The starting design was a nanobody, a single antibody domain, set against a ferric uptake regulator family protein from Enterobacterales. Its three binding loops and part of its framework lay across a surface of helices, strands and a connecting loop. Every structure and outcome here was computed, so what we have are a model's predictions of binding, with no measurement behind them.

The target sequence was: MMLTRKRMRQTVPRQYVINVMENNKNKFLQVTEIYSLMKESHKIALSVIYRVTRDLYTAGILERRWNEYNGRLTYRLIDTMK

The starting nanobody was: QVQLQESGGGLVQAGGSLRLSCAASGRTSSIFRVGWFRQAPGKEREFVAAVLVSDGSSYNADSVKGRFTISRDNAKNTVSLQMNSLKPEDTAVYYCAAESEDNENGYGWQYWGQGTQVTVSS

This is the structural model for those sequences.
């Protein structure tokens, strides 16, 4: 990978989240579950994951569903032909 | 560093309406989600409704769907819960809650108000 350190900060958390979602295509995940799935490999703050998931939803990459019991959001990759 | 204050609670007859308000103060710019919970005596606190600051998307628990409407006024830093067709089982202390993007805890709603009593008589 030939990215600069500046680009790594901007793209690396996004790519880590996408990788988790790709490995868990059949599940809706909360941000805390995404965090748990990557914390052994990557030290990404929860606040960053909250923002990344929102951005990926806005970009049409993730879909989301409300948890009816706790009012928190869960996310899954949109099932597209890509 | 965010303070939430509920208002609008009170006593109302079954079938009536109330409108609760939640005012936020302090470092509110990172708040991305605001919601309402309620707790009746002897019961666990339950989720009622939530709204996202970014796009106004909202969700209501099944127990209040069609009767309650959550809405936000970003210019005034307030979130309201319009409660219609009230039933005695809606009697509870209602709590406003909020979550910030910089929440390092991650497991709970981060900020809570003191609660406002709603009593529905019939």
């Amino acid at each position: 990978m030939m990215l600069t350190r500046k680009r790594m900060r901007q793209t690396v958390p996004r790519q880590y989240v996408i990788n988790v979602m790709e490995n868990n295509k059949n599940k809706f995940l909360q941000v805390t579950e995404i965090y748990s799935l990557m914390k052994e490999s990557h030290k990404i703050a929860l606040s960053v994951i909250y923002r990344v998931t929102r951005d990926l939803y806005t970009a049409g990459i993730l879909e989301r569903r409300w948890n009816e019991y706790n009012g928190r959001l869960t996310y899954r990759l949109i099932d597209t032909m890509k | 560093q965010v303070q939430l204050q509920e208002s609008g609670g009170g006593l109302v007859q079954a079938g009536g309406s109330l409108r609760l308000s939640c005012a936020a103060s302090g470092r509110t710019s990172s708040i991305f989600r605001v919601g309402w919970f309620r707790q009746a005596p002897g019961k666990e606190r339950e989720f009622v409704a939530a709204v996202l600051v970014s796009d106004g998307s909202s969700y209501n628990a099944d127990s209040v769907k069609g009767r309650f409407t959550i809405s936000r006024d970003n210019a005034k830093n307030t979130v309201s819960l319009q409660m219609n067709s009230l039933k005695p089982e809606d009697t509870a202390v209602y709590y406003c809650a909020a979550e910030s993007e910089d929440n390092e805890n991650g497991y709970g709603w981060q900020y809570w108000g003191q609660g406002t009593q709603v009593t529905v008589s019939s």

Residues are numbered sequentially along each chain, without antibody conventions.

In CDR1, the binder's Phe32 rested on the target's Tyr50, and its Arg33 lay against the target's Arg72. In CDR2, Ala50, Leu52 and Tyr59 gathered around the target's Trp66, while Asp55 and Ser57 engaged the target's Arg64. In CDR3, Glu99 and Glu101 formed salt bridges with the target's Arg72 and Arg54, respectively. Framework Phe47 covered the target's loop at Tyr69 and Asn70. Each new design was made from the best so far, which I'll call the template, and compared with it.

Carrying Y59K, the predicted complex appeared far less stable than the template. The binder's Tyr59, in CDR2, had packed against the target's Trp66 and Glu68, and with lysine the model could not place the binder reliably. A positive charge near a glutamate might sound attractive, but a flexible chain probably could not replace the ring's broad surface.

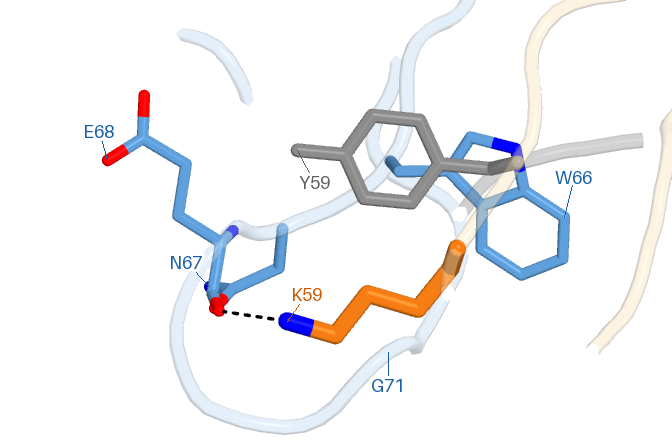
Y59K is shown with the target's Trp66, Asn67, Glu68 and Gly71, with the old side chain gray, the new one orange and target residues blue. The close-ups each come from a single predicted structure, whose polar contacts are dashed; the text follows the consensus of the predictions, so the two can differ.

For the G106P variant, the predicted strength of binding grew. This CDR3 position kept its backbone hydrogen bond to the target's Arg72, and the proline ring added packing on the target's Thr32. The binder's Phe47 also reached the target's Glu68. Proline restricts a backbone that glycine leaves free, so it may have held the loop in a useful shape. This design became the template.

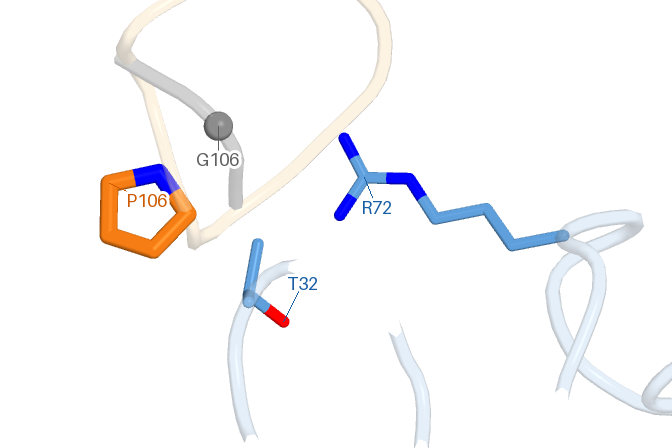
G106P is shown with the target's Thr32 and Arg72, the old binder laid onto the new pose.

Next came S58R, predicted to bind about as strongly as the template. Serine and arginine alike only grazed the target's Trp66 from this CDR2 position. The binder's Arg33 picked up a contact with that tryptophan, to no evident benefit, and the mutation was left behind.

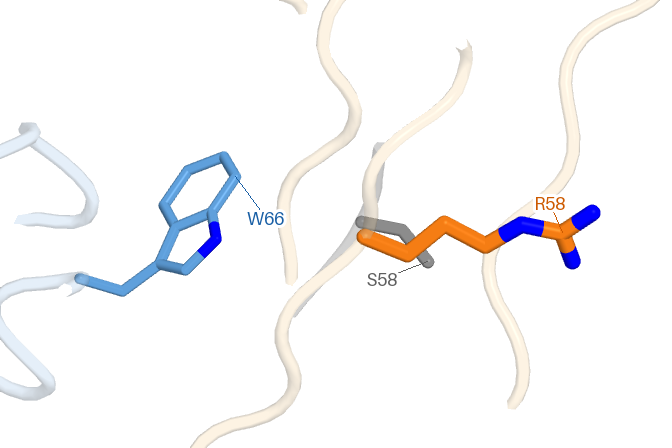
S58R is shown with the target's Trp66.

With E101V, the modelled complex looked less stable. The binder's Glu101, in CDR3, had formed a salt bridge with Arg54 on a target helix, whereas valine rested against the target's Ser47. The binder's Arg33 again reached the target's Trp66, but losing the charge pair apparently outweighed the added packing.

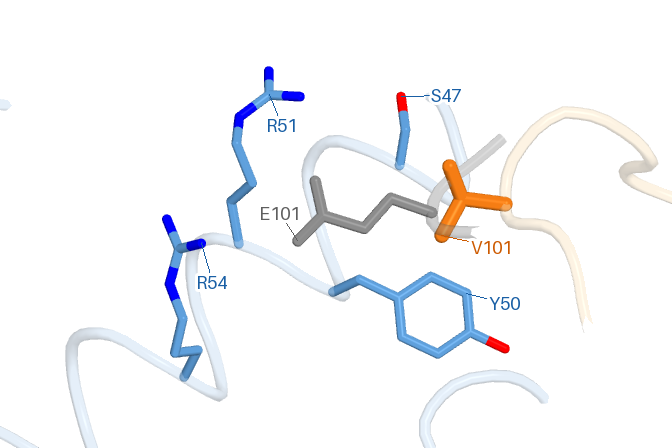
E101V is shown with the target's Ser47, Tyr50, Arg51 and Arg54.

For S58V, predicted binding weakened. Valine brushed the target's Trp66 as lightly as serine had, so the contacts did not explain the decline.

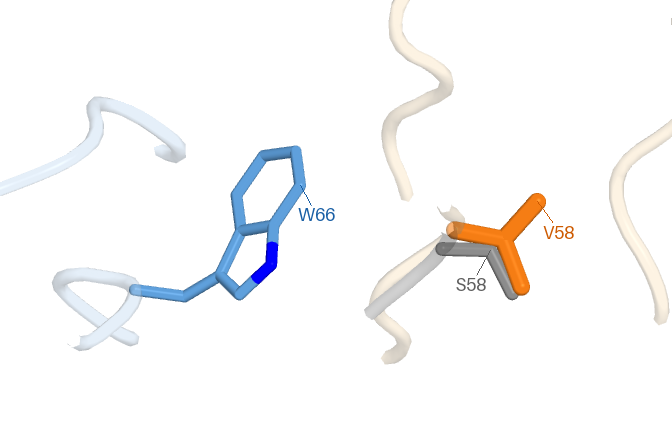
S58V is shown with the target's Trp66.

We then came to Y59N, predicted to bind far more weakly than the template. Removing the tyrosine that lay on the target's Trp66 and Glu68 again left no trustworthy pose. A long charged residue and a short polar one had now fared similarly, suggesting that the aromatic ring was what mattered.

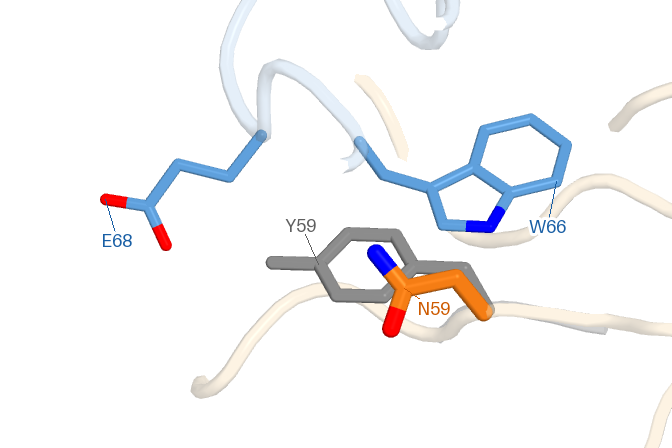
Y59N is shown with the target's Trp66 and Glu68.

Carrying E99S, the computed complex appeared far less stable. The binder's Glu99 had paired with the target's Arg72, and with serine the model settled on no dependable arrangement. Serine has neither glutamate's charge nor its reach, so I would infer that this salt bridge helped anchor CDR3.

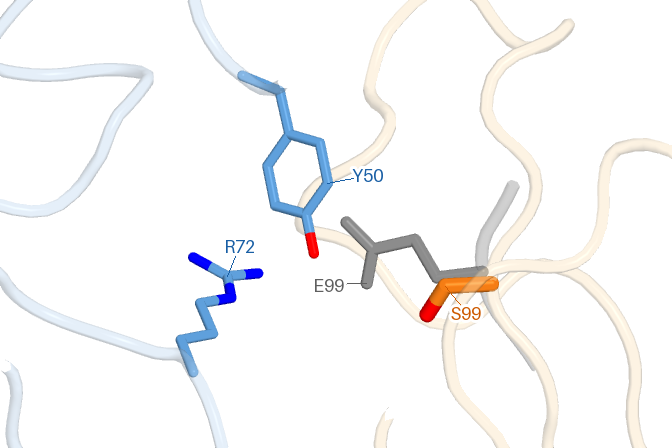
E99S is shown with the target's Tyr50 and Arg72.

For the E101W variant, the expected strength of binding shrank. Tryptophan, like valine, gave up the salt bridge to the target's Arg54 for packing on the target's Ser47. Since both a small and a large hydrophobic residue fell short, the missing charge seemed a likelier cause than size.

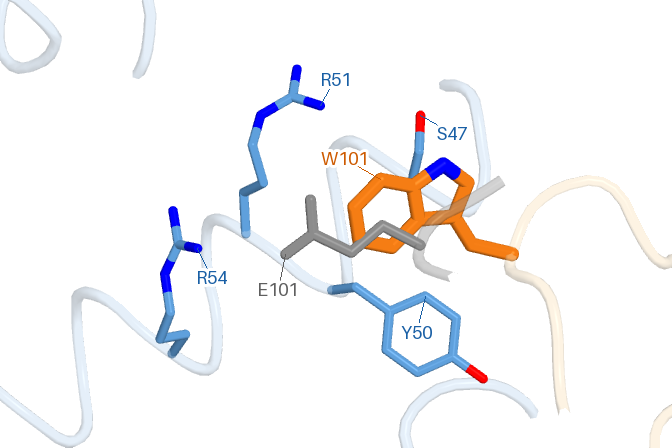
E101W is shown with the target's Ser47, Tyr50, Arg51 and Arg54.

The P106A design was predicted to bind more weakly than the template. Proline had packed on the target's Thr32 and hydrogen-bonded through its backbone to the target's Arg72. Alanine did neither and made only glancing contact with the target's Leu46. The binder's Gly108 lost its backbone bond to that arginine too, which fitted the idea that proline organized the loop.

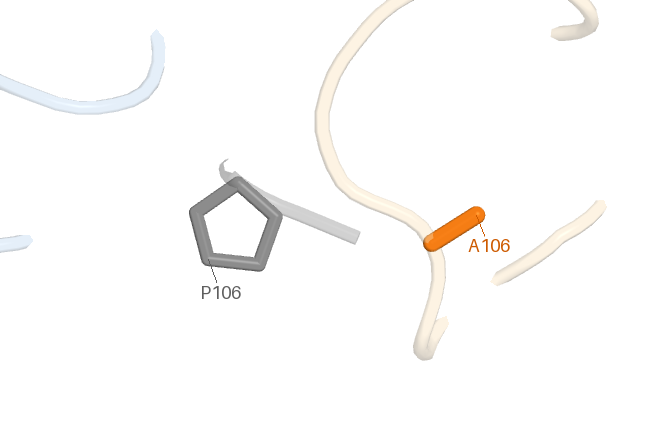
P106A is shown with the old binder laid onto the new pose and no target residue near enough to draw.

With L52I, the predicted complex looked less stable. Both side chains packed on the target's Trp66 and Leu73 from CDR2, so the partners gave no explanation. Isoleucine branches closer to the backbone and may simply have fitted this hydrophobic patch less well.

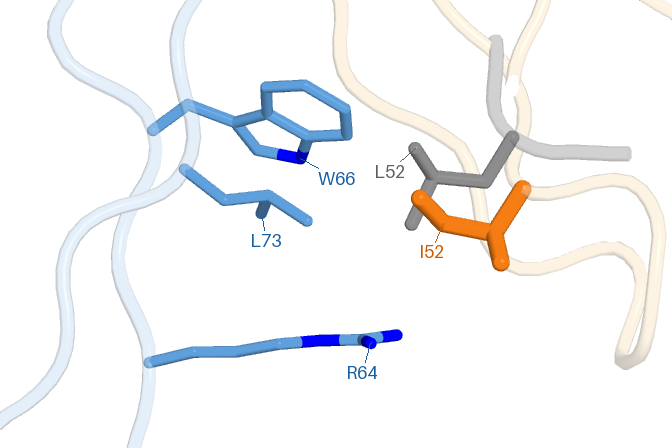
L52I is shown with the target's Arg64, Trp66 and Leu73.

For F32W, modelled binding declined. In CDR1, tryptophan lay on the target's Tyr50 just as phenylalanine had. The larger ring found no additional partner, though that alone did not account for the loss.

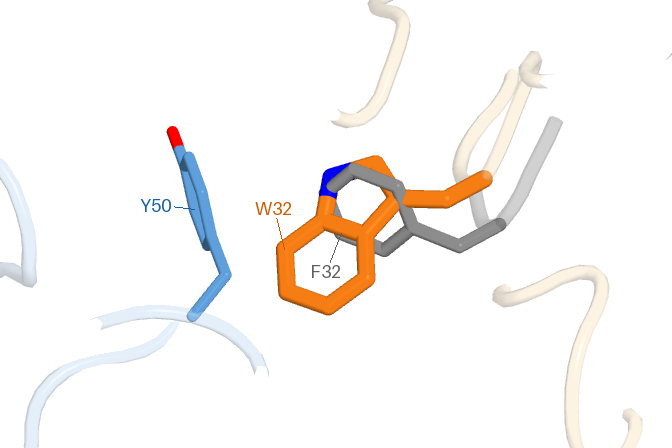
F32W is shown with the target's Tyr50.

Then came R33T, predicted to bind more strongly than the template. The binder's Arg33 had hydrogen-bonded to the backbone of the target's Gly71, but it had also pressed against the target's Arg72, putting two positive charges together. Threonine packed on the target's Trp66 instead.

Other contacts shifted as well. The binder's Phe32 reached the target's Leu73, its Trp109 packed on the target's Arg72, and its Glu101 made a backbone-to-backbone hydrogen bond with the target's Ser47. Meanwhile the binder's Phe47 left the target's Glu68, and its Gly108 lost the bond to the target's Arg72. Relief of charge repulsion plausibly paid for those losses, and this design became the template.

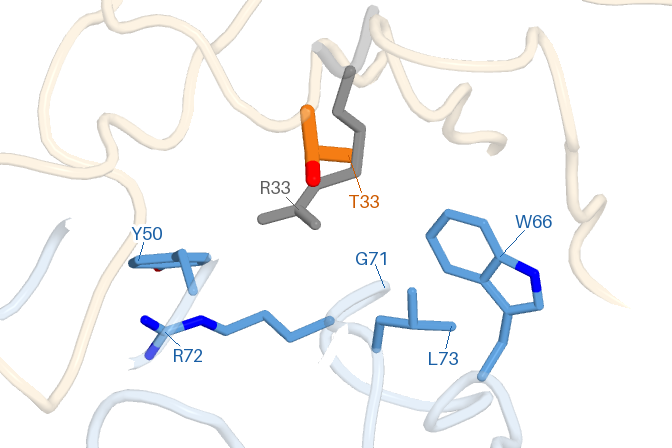
R33T is shown with the target's Tyr50, Trp66, Gly71, Arg72 and Leu73.

Carrying W109Y, the modelled complex appeared more stable. Both rings packed on the target's Gly71 and Arg72, but the hydrogen bond from this CDR3 position moved from the backbone of the target's Asn70 to that of Gly71. The binder's Ser57 lost its bond to the target's Arg64, and its Glu101 stopped packing on the target's Ser47. Perhaps the smaller ring and its hydroxyl suited this turn in the target better. Tyrosine was carried forward.

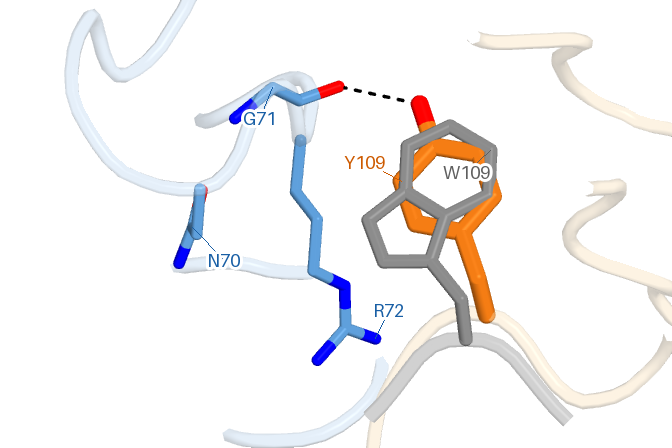
W109Y is shown with the target's Asn70, Gly71 and Arg72.

For F32W on this newer template, the predicted strength of binding held about steady. Tryptophan kept the contact with the target's Tyr50 and traded the target's Leu73 for Arg54. The binder's Ser57 and Glu101 regained the contacts they had just lost, and its Phe47 shifted from the target's Asn70 to Glu68. The same mutation had been a setback earlier, so its effect seemed to depend on the surrounding residues. Phenylalanine stayed.

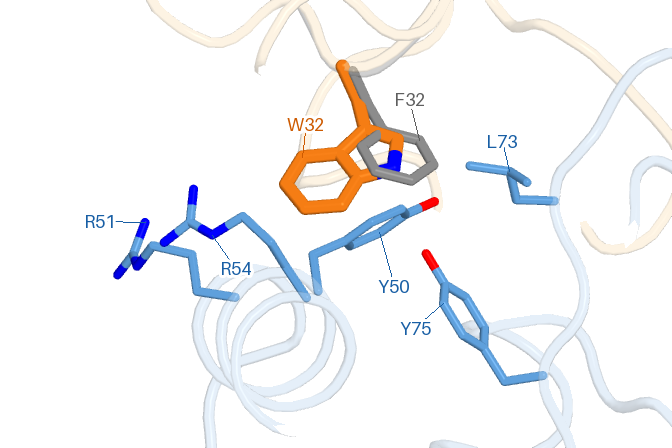
F32W is shown with the target's Tyr50, Arg51, Arg54, Leu73 and Tyr75.

The S57R design was expected to bind more weakly than the template. In CDR2, serine had sat at the fringe of the target's Arg64 and Trp66, and arginine brought a like charge close to that Arg64. A few contacts formed elsewhere, but the binder's Glu99 lost its hydrogen bond and packing with the target's Tyr50, and its Phe32 left the target's Leu73. Repulsion may have unsettled the wider interface.

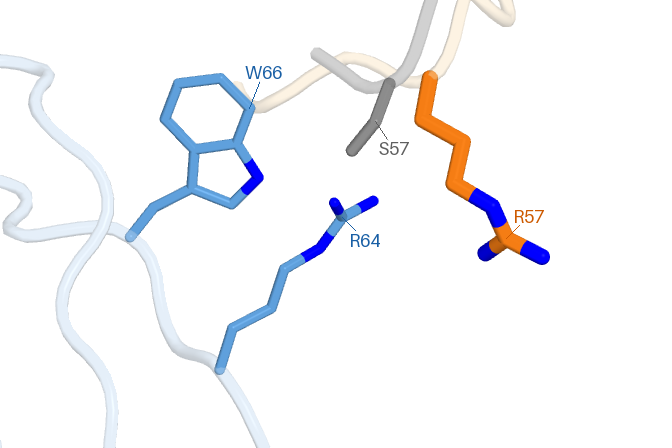
S57R is shown with the target's Arg64 and Trp66.

With Y107K, the predicted complex looked more stable. By now the binder's Tyr107, in CDR3, scarcely met the target's Arg72, whereas lysine formed a backbone hydrogen bond to it. Because that bond used the main chain, the gain may have come from how the loop sat more than from the added charge. This design became the template.

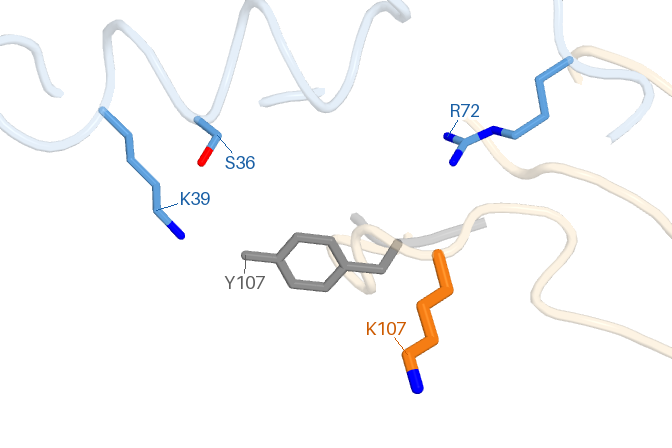
Y107K is shown with the target's Ser36, Lys39 and Arg72.

For the Y109W variant, computed binding weakened. Tryptophan kept the packing on the target's Gly71 and Arg72 and returned the hydrogen bond to the backbone of the target's Asn70. The binder's Ser57 recovered its bond to the target's Arg64, without making up the difference. Tyrosine had now been preferred in both directions, and it stayed.

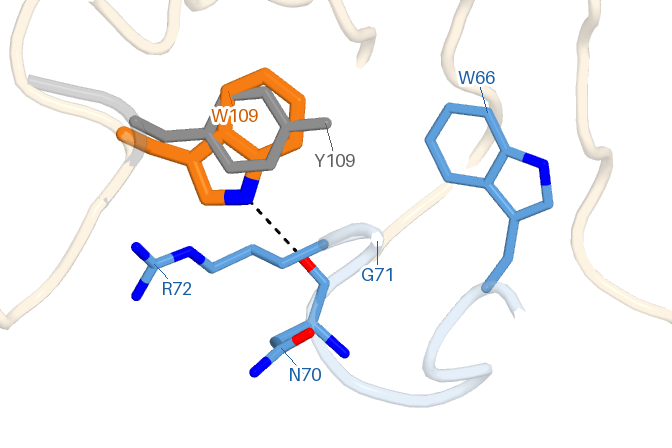
Y109W is shown with the target's Trp66, Asn70, Gly71 and Arg72.

The best design overall therefore carried R33T, G106P, Y107K and W109Y. It was predicted to bind far better than the start, with a confidently modelled interface.

Its sequence was: QVQLQESGGGLVQAGGSLRLSCAASGRTSSIFTVGWFRQAPGKEREFVAAVLVSDGSSYNADSVKGRFTISRDNAKNTVSLQMNSLKPEDTAVYYCAAESEDNENPKGYQYWGQGTQVTVSS

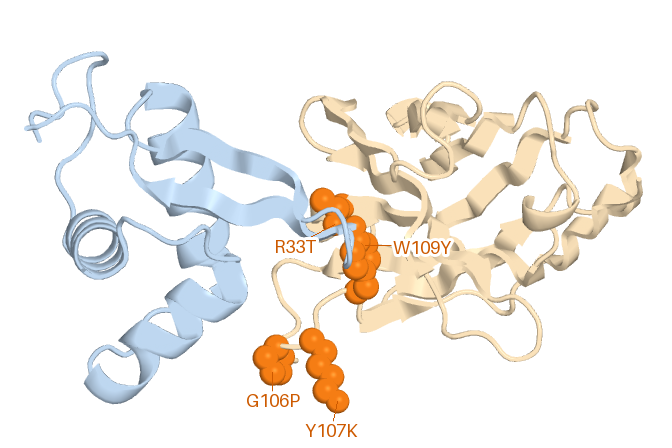
The whole final complex is shown with the target pale blue, the binder pale orange and the side chains changed by R33T, G106P, Y107K and W109Y as orange spheres.

So what did this target want? Around its Trp66 and Leu73, the predictions favored aromatic and hydrophobic packing, above all from the binder's Tyr59, with leucine preferred to isoleucine at binder position 52. Against the target's Tyr50, the binder's Phe32 was enough, and a larger ring offered no advantage.

Around the target's Arg72, they favored an acidic partner at binder position 99, a small uncharged threonine at 33, and backbone hydrogen bonds from the binder's Pro106 and Lys107. The binder's Tyr109 was preferred to tryptophan against the target's Gly71. Glutamate also did better than hydrophobic residues at binder position 101, although its salt bridge was absent from the final model. The binder's Asp55 kept its pairing with the target's Arg64 but was never varied.

The predictions argued against removing the binder's Tyr59 ring or Glu99 charge, and against pointing a positive side chain at the target's arginines, as arginine did from binder positions 33 and 57. A positive residue could still be favored where, like the binder's Lys107, it met the target through its backbone.